Mutating a nanobody against a bacterial SCP orthologue domain

The target was an actinomycete protein containing a bacterial SCP orthologue domain. Its site combined a helical surface with a long loop running toward the C-terminus.

Target sequence: MRDAVRVLLGALADLAPGRSVEVRVPPYGAIQCVAGPRHTRGTPPNVIETDPRTWIDLATGRSSWADAVNSGRVRASGNRADLTPYLPLAGRTPTAGAAGEA

Starting nanobody: QVQLQESGGGVVGPGGSLRLACAFSGRNSYILSVAWFRQTPGEERDFVAAINLILGDTSYGDFVEGRFTITRDNAKNTVNLQMNFLKPEDTADYYCAAVRLLSRRPLPDYWGQGTQVTVSS

A model of the two together, with the target as the first chain:
């Protein structure tokens, strides 16, 4: 669980580098991501918090952002706290017939 | 970068067993999945098996027919292919391959050098 959460958070930070959004997945980690203006001092304007299982499901495409937010599994605060453009992170698992394409 | 090294190939009789290992080194924290493919001379590579390192899901090519099992050994950073009830038609070069987590390509990003499996009486 911990390693999967941290690998996927690192991948998000690499895909969308920046400091405008904070993504928290306690107890295993947090990152900043997404380009844009930094928040003003004293208040983080864009924060996303979720649990490890929900984070893994979002990042691997087993759950949608909209469903996770609507069901309360993700707490998103701020106008830019929307990861829809970046999810899923991991969408390609080898299957039968994948070997020969370039 | 990620390097893949296969081992465990060899010669066995029909009905025999072999255990292939794929050791991966470098930045393996960025690997989504590891797969085995096989190739005979003059033919395309055939999909044998795959394991998703994030979710643990596995898949197999139809010709496997329950004879092979892919597993992950996190302590050794290896993915293993247990091959049982081997037939002469399983004779091939077996390749380990890896797909990166963020790859937008439908193909493996890294390939090993291959290990030969020969099934003969």

All structures and binding effects were computed, not measured. Numbering is sequential along each chain, not an antibody scheme. Every mutation was in the nanobody, and each round built on the reference, the best design up to then.

Round 1 combined Ser29→Thr, Leu55→Tyr and Leu101→Pro. Ser29 had no stable partner, CDR2's Leu55 lay against target Thr60 and Arg62, and CDR3's Leu101 against target Leu8, Ala11 and Ala90. Predicted affinity was lower, and no reliable complex emerged. Proline may have distorted CDR3, but the mutations were not separated.

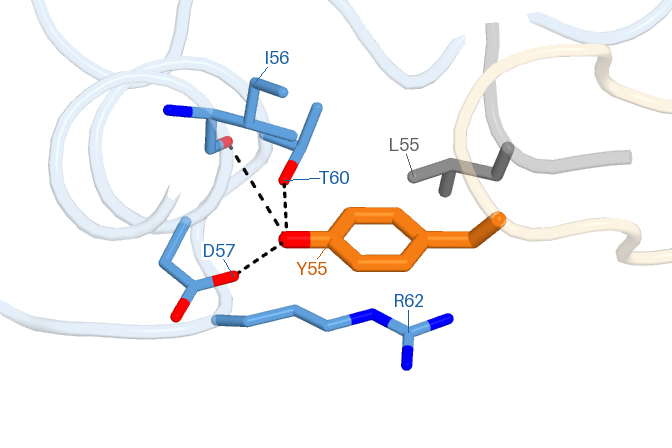
Leu55→Tyr near target Ile56, Asp57, Thr60 and Arg62, with the old side chain gray, the new one orange and target residues blue. Here and below, any dashes link polar atoms that lie close in one sampled model; the description keeps to bonds found in a majority of the models.

Round 2 made Ala50→Arg, Arg105→Asn and Leu107→Ile. Ala50 had rested on target Pro94, Arg105 had grazed Arg92, and Leu107 had met Glu101 and Ala102. Computed binding held about level, so the reference stayed. Arg50 only brushed target Glu101, the other new residues found no lasting partner, and neighbours lost packing on target Arg92 and Pro94. Why that cost so little was unclear.

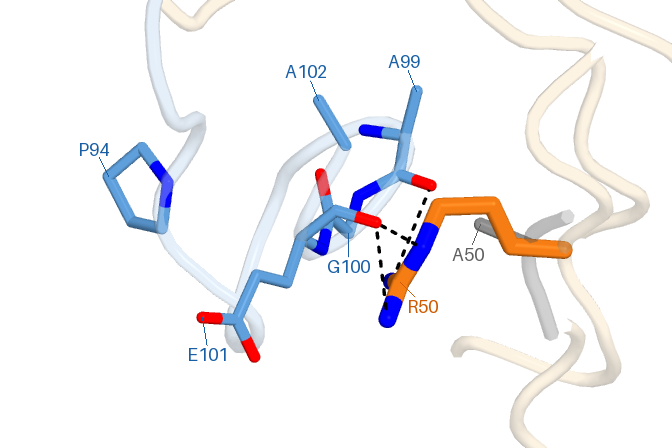
Ala50→Arg with target Pro94 and Ala99 through Ala102.

Round 3 brought Leu32→Val, Ala35→Ile and Arg104→Lys. In CDR1, Leu32 had touched target Ala90 and Arg92, and Ala35 had touched Pro94; Arg104 had just reached target Pro88. The result was a poorer predicted binder that could not be placed confidently. Crowding by isoleucine near target Pro94 was one possible cause.

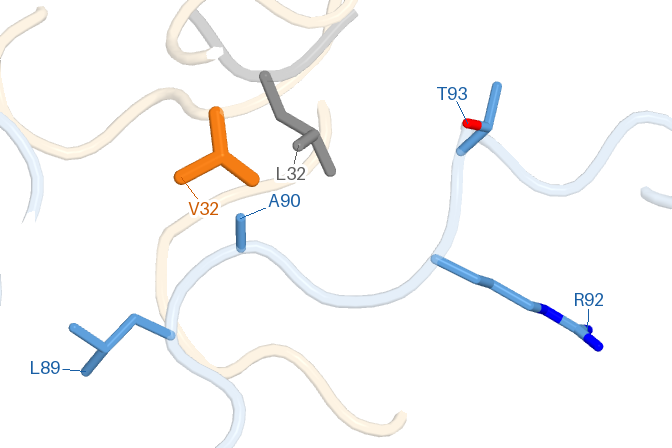
Leu32→Val beside target Leu89, Ala90, Arg92 and Thr93.

Round 4 tried Tyr30→Trp, replacing a CDR1 residue hydrogen-bonded to target Asp14. It ranked about the same and was not kept. Tryptophan preserved the bond and lay across target Val7, Gly10 and Ala11. Nanobody Ile54 picked up target Val7, while Ala35 left Pro94. Either aromatic hydrogen-bond donor apparently suited this helix face.

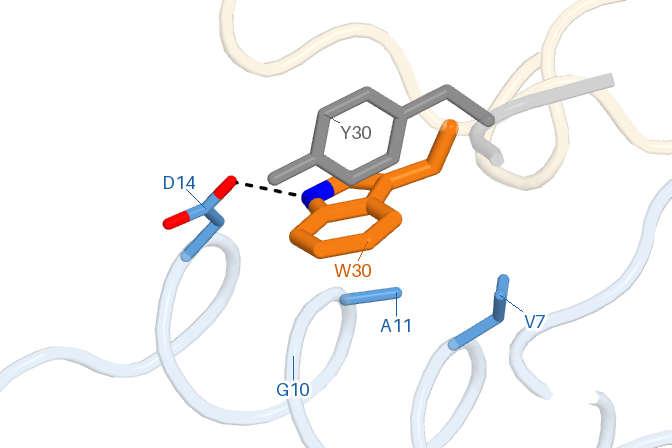
Tyr30→Trp with target Val7, Gly10, Ala11 and Asp14.

Round 5 made Leu32→Gln, at the position touching target Ala90 and Arg92. Computed binding went up, and this became the reference. Glutamine packed against target Ala90 and Gly91 and hydrogen-bonded to the Gly91 backbone and Thr93. Nanobody Ser33 also bonded to Thr93, and Leu102 made a backbone hydrogen bond with target Leu89. Satisfying the loop's exposed polar groups probably explained the gain.

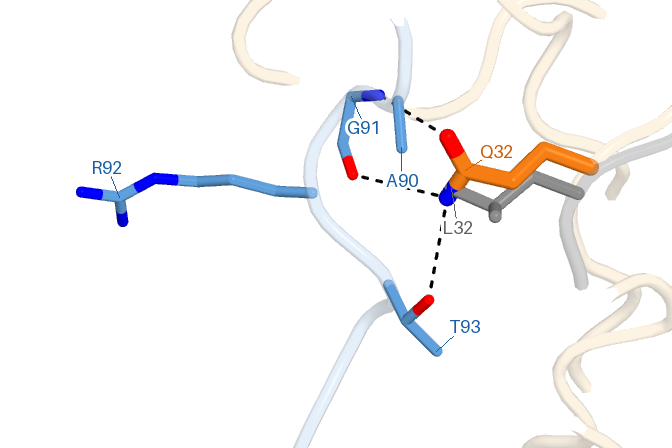
Leu32→Gln alongside target Ala90 through Thr93.

Round 6 combined the reversion Gln32→Leu with Leu101→Val and Leu107→Phe. Gln32 had held the bonds just described, Leu101 had covered target Leu8, Ala11 and Ala90, and Leu107 had been skimming Glu101. Predicted affinity was higher, and all three went forward. Val101 kept leucine's partners, added target Leu89 and formed a backbone hydrogen bond with Gly91. Phe107 lay on target Glu101 and Leu32 on Ala90, while the previous round's hydrogen bonds disappeared. The shorter valine may have let the backbones approach, though its share could not be separated from phenylalanine's.

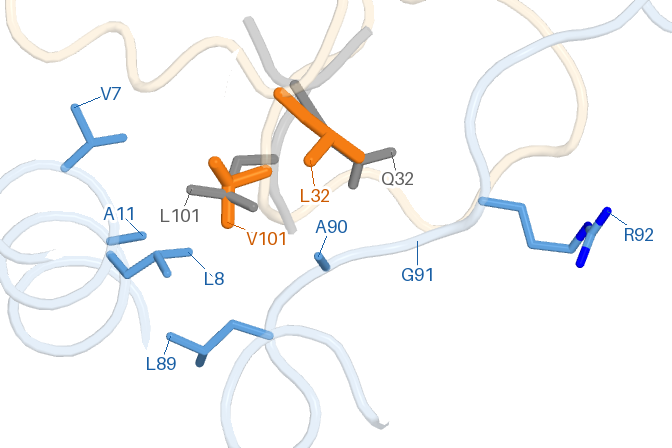
Leu101→Val and Gln32→Leu with target Val7, Leu8, Ala11 and Leu89 through Arg92.

Round 7 introduced Leu55→Gln, Ser103→Val and Phe107→Gly. Leu55 had leaned on target Thr60 and Arg62, Ser103 had grazed Gly91, and Phe107 had covered Glu101. The design ranked far lower, with no dependable binding mode. Giving up hydrophobic surface in both CDR2 and CDR3 was a plausible reason.

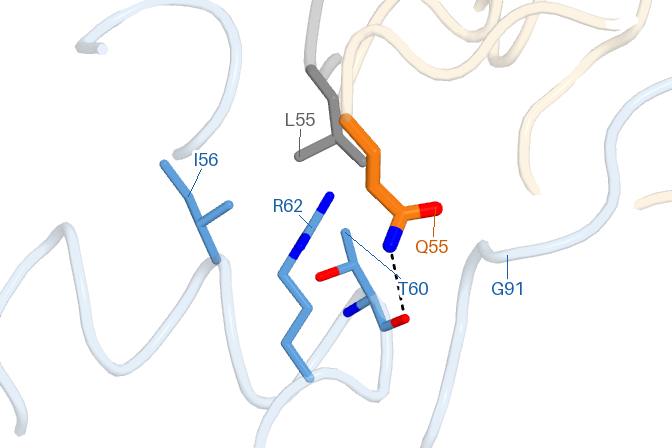
Leu55→Gln with target Ile56, Thr60, Arg62 and Gly91.

Round 8 made Ser33→Tyr, Ile54→Phe and Phe107→Gln. Ser33 had lightly touched target Thr93 and Pro94, Ile54 had nestled among Ala4, Val7 and Leu8, and Phe107 had sat on Glu101. Computed binding went down sharply, and the pose was uncertain. The new rings may have lacked room, though losing Phe107 could also have mattered.

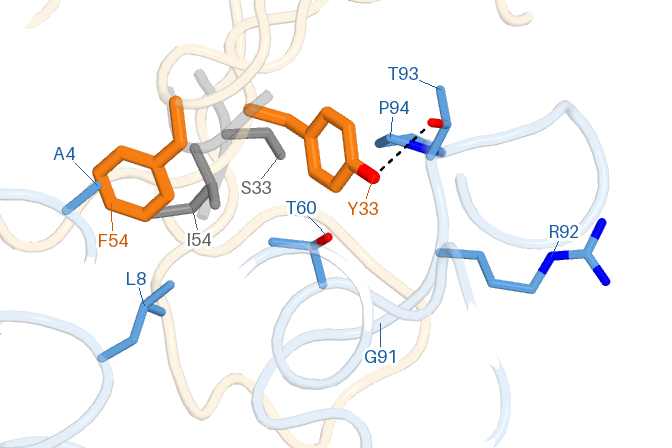
Ile54→Phe and Ser33→Tyr with target Ala4, Leu8, Thr60 and Gly91 through Pro94.

Round 9 grouped Ser33→Phe, Leu102→Tyr and Ser103→Thr. The serines had been at the edge of the target loop, and Leu102 had contacted target Ala11, Leu15 and Leu89. This was a much poorer predicted binder, lacking a trustworthy pose. Bulk was again a suspect, but no single mutation could be blamed.

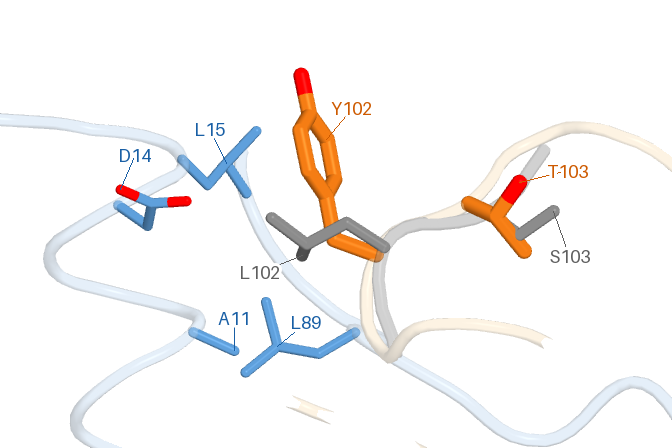
Leu102→Tyr and Ser103→Thr near target Ala11, Asp14, Leu15 and Leu89.

Round 10 tested Leu102→Ile alone, in that patch of target Ala11, Leu15 and Leu89. Predicted affinity was far lower. Isoleucine retained Ala11 and Leu15 but lost Leu89. Since the two residues are isomers, shape was the likely issue: leucine branches farther from the backbone and seemed to bridge helix and loop.

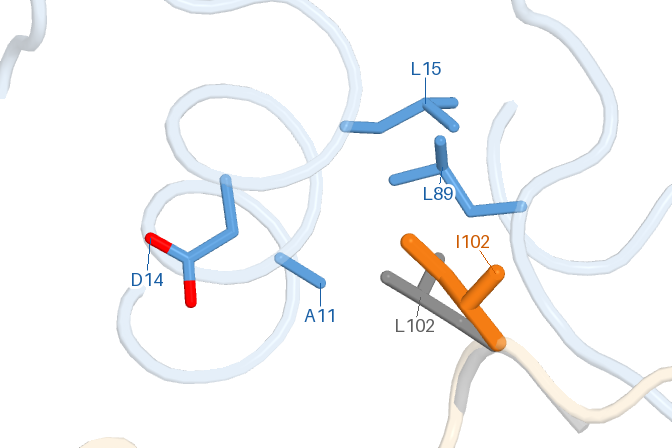
Leu102→Ile with target Ala11, Asp14, Leu15 and Leu89.

Round 11 combined Val99→Leu, Val101→Ser and Ser103→Thr in CDR3. Val99 had rested on target Pro94, Val101 had filled the space among Leu8, Ala11, Leu89 and Ala90 while bonding to Gly91, and Ser103 had brushed Gly91. The set was expected to hurt badly, and no convincing complex formed. Serine was probably too small and polar for that hydrophobic space, although it was not tested alone.

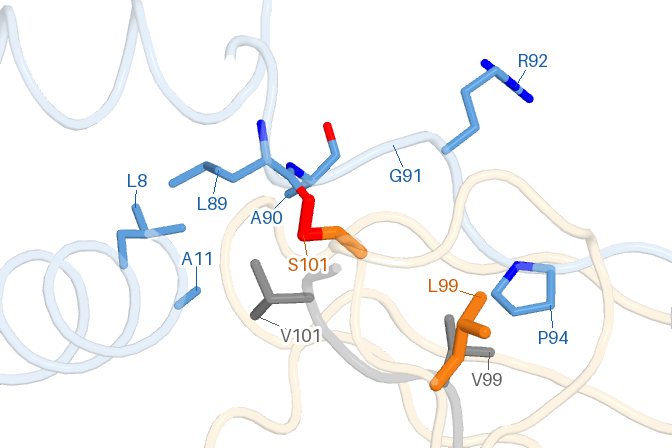
Val101→Ser and Val99→Leu with target Leu8, Ala11, Leu89 through Arg92 and Pro94.

Round 12 tried Leu55→Phe, against target Thr60 and Arg62. It ranked lower. The ring kept both partners and added target Ile56, and nanobody Phe47 gained Ala99, but neighbouring Ile54 lost target Val7. The larger residue may have nudged CDR2 away from the helix.

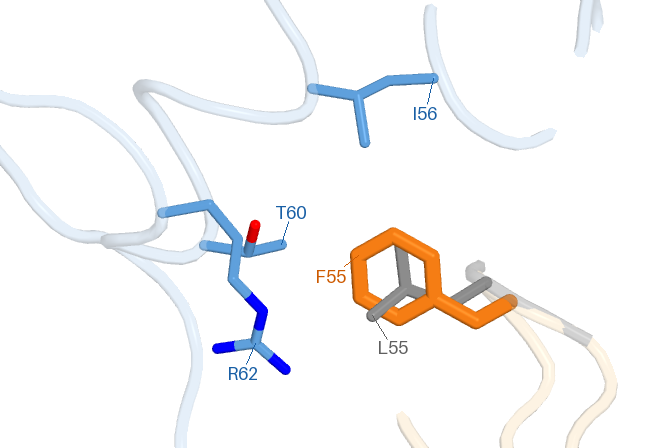
Leu55→Phe with target Ile56, Thr60 and Arg62.

Round 13 made Asp57→Ser, where the CDR2 aspartate formed a salt bridge with target Arg62. Predicted affinity was essentially unchanged, and the reference stood. Serine made no persistent contact, suggesting the bridge had contributed little, as is common for solvent-exposed charge pairs.

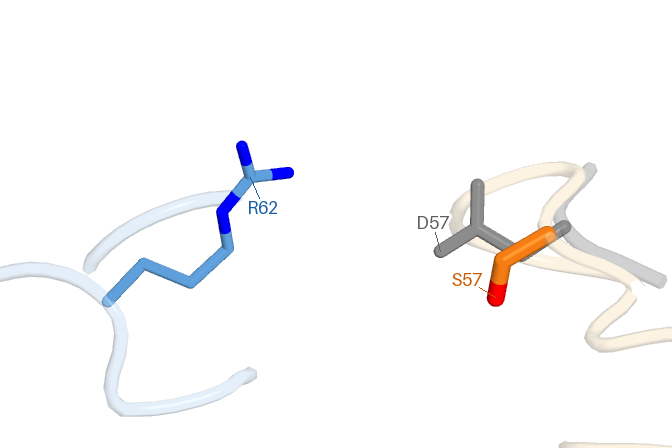
Asp57→Ser opposite target Arg62.

Round 14 made Ile54→Leu, among target Ala4, Val7 and Leu8. Computed binding went down. Leucine touched the same residues, but nanobody Val101 lost target Leu8. The altered branching perhaps disturbed how CDR2 and CDR3 shared that side chain.

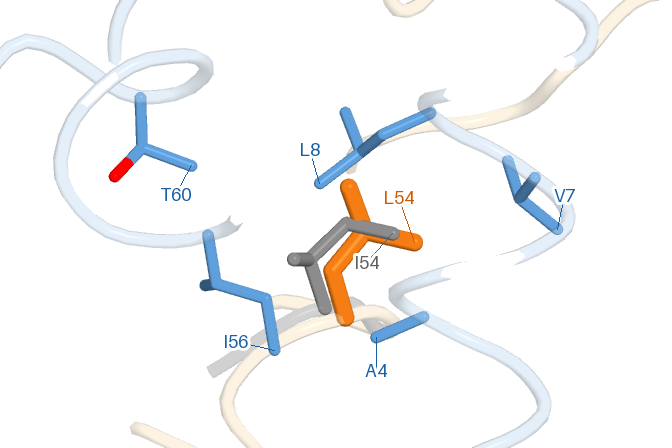
Ile54→Leu with target Ala4, Val7, Leu8, Ile56 and Thr60.

Round 15 tested Val99→Thr, on target Pro94. This was a far better predicted binder and became the reference. Threonine stayed on Pro94, nanobody Ser33 regained its hydrogen bond to target Thr93, and framework Phe37 gained Thr95 and Ala96. Nanobody Leu32 left target Ala90, and Phe47 left Ala96. Keeping valine's shape while adding polarity may have helped the loop settle, but threonine showed no hydrogen bond to the target, so the contacts only partly explained the gain.

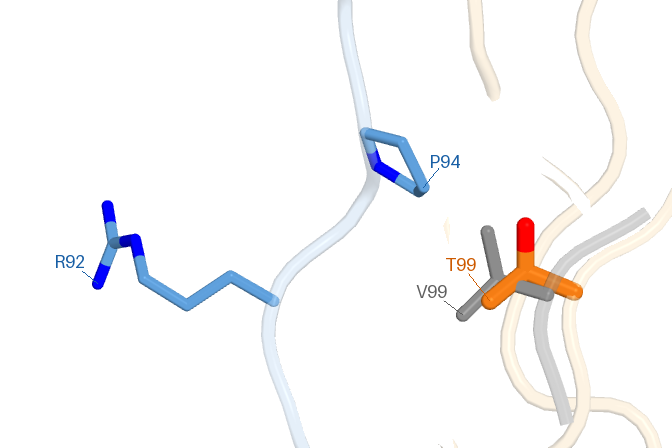
Val99→Thr beside target Arg92 and Pro94.

Round 16 made Leu32→Tyr, where leucine now met target Gly91 and Arg92. The variant ranked far lower. Tyrosine lay on target Ala90 and Gly91, and nanobody Val101 lost its backbone bond to Gly91. The ring probably displaced a loop that had accommodated the slimmer leucine and glutamine.

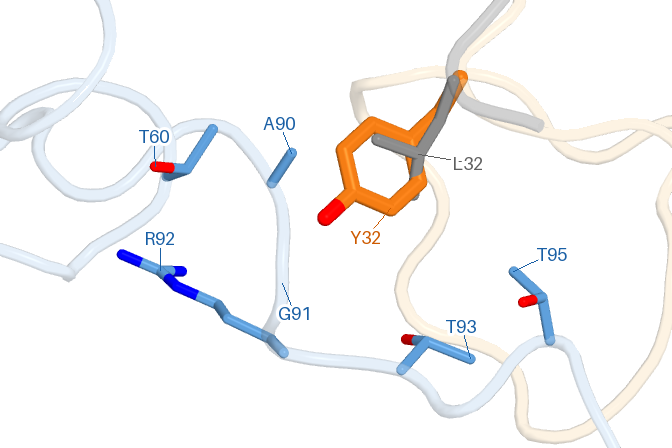
Leu32→Tyr with target Thr60, Ala90 through Thr93 and Thr95.

The best design came from round 15, carrying Val99→Thr, Leu101→Val and Leu107→Phe. Its predicted affinity was far higher than the start's, with a confidently modelled interface.

Final nanobody: QVQLQESGGGVVGPGGSLRLACAFSGRNSYILSVAWFRQTPGEERDFVAAINLILGDTSYGDFVEGRFTITRDNAKNTVNLQMNFLKPEDTADYYCAATRVLSRRPFPDYWGQGTQVTVSS

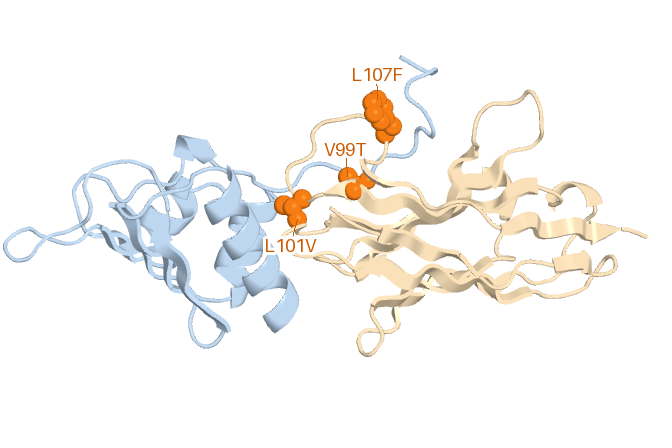
The whole final complex, with the target pale blue, the nanobody pale orange and side chains differing from the start as orange spheres.

On the helical surface, the predictions favored precisely shaped aliphatic residues: nanobody Ile54 on target Ala4, Val7 and Leu8, Leu55 on Thr60 and Arg62, Val101 between Leu8 and Ala90, and Leu102 spanning Leu15 and Leu89. Nanobody position 30 accepted tyrosine or tryptophan near target Asp14.

Along the loop, they favored nanobody Thr99 on target Pro94, leucine or glutamine at 32, and hydrogen bonds from Ser33 to Thr93, Val101 to the Gly91 backbone, and Arg104 to the Pro88 and Leu89 backbone. Nanobody Phe37, Phe47, Phe107 and Trp111 cradled target Thr95 through Ala99, while the Asp57 salt bridge appeared dispensable. The predictions argued against aromatic rings at nanobody 32 and 55, less conclusively at 33, 54 and 102, and against exchanging leucine and isoleucine at 54 or 102.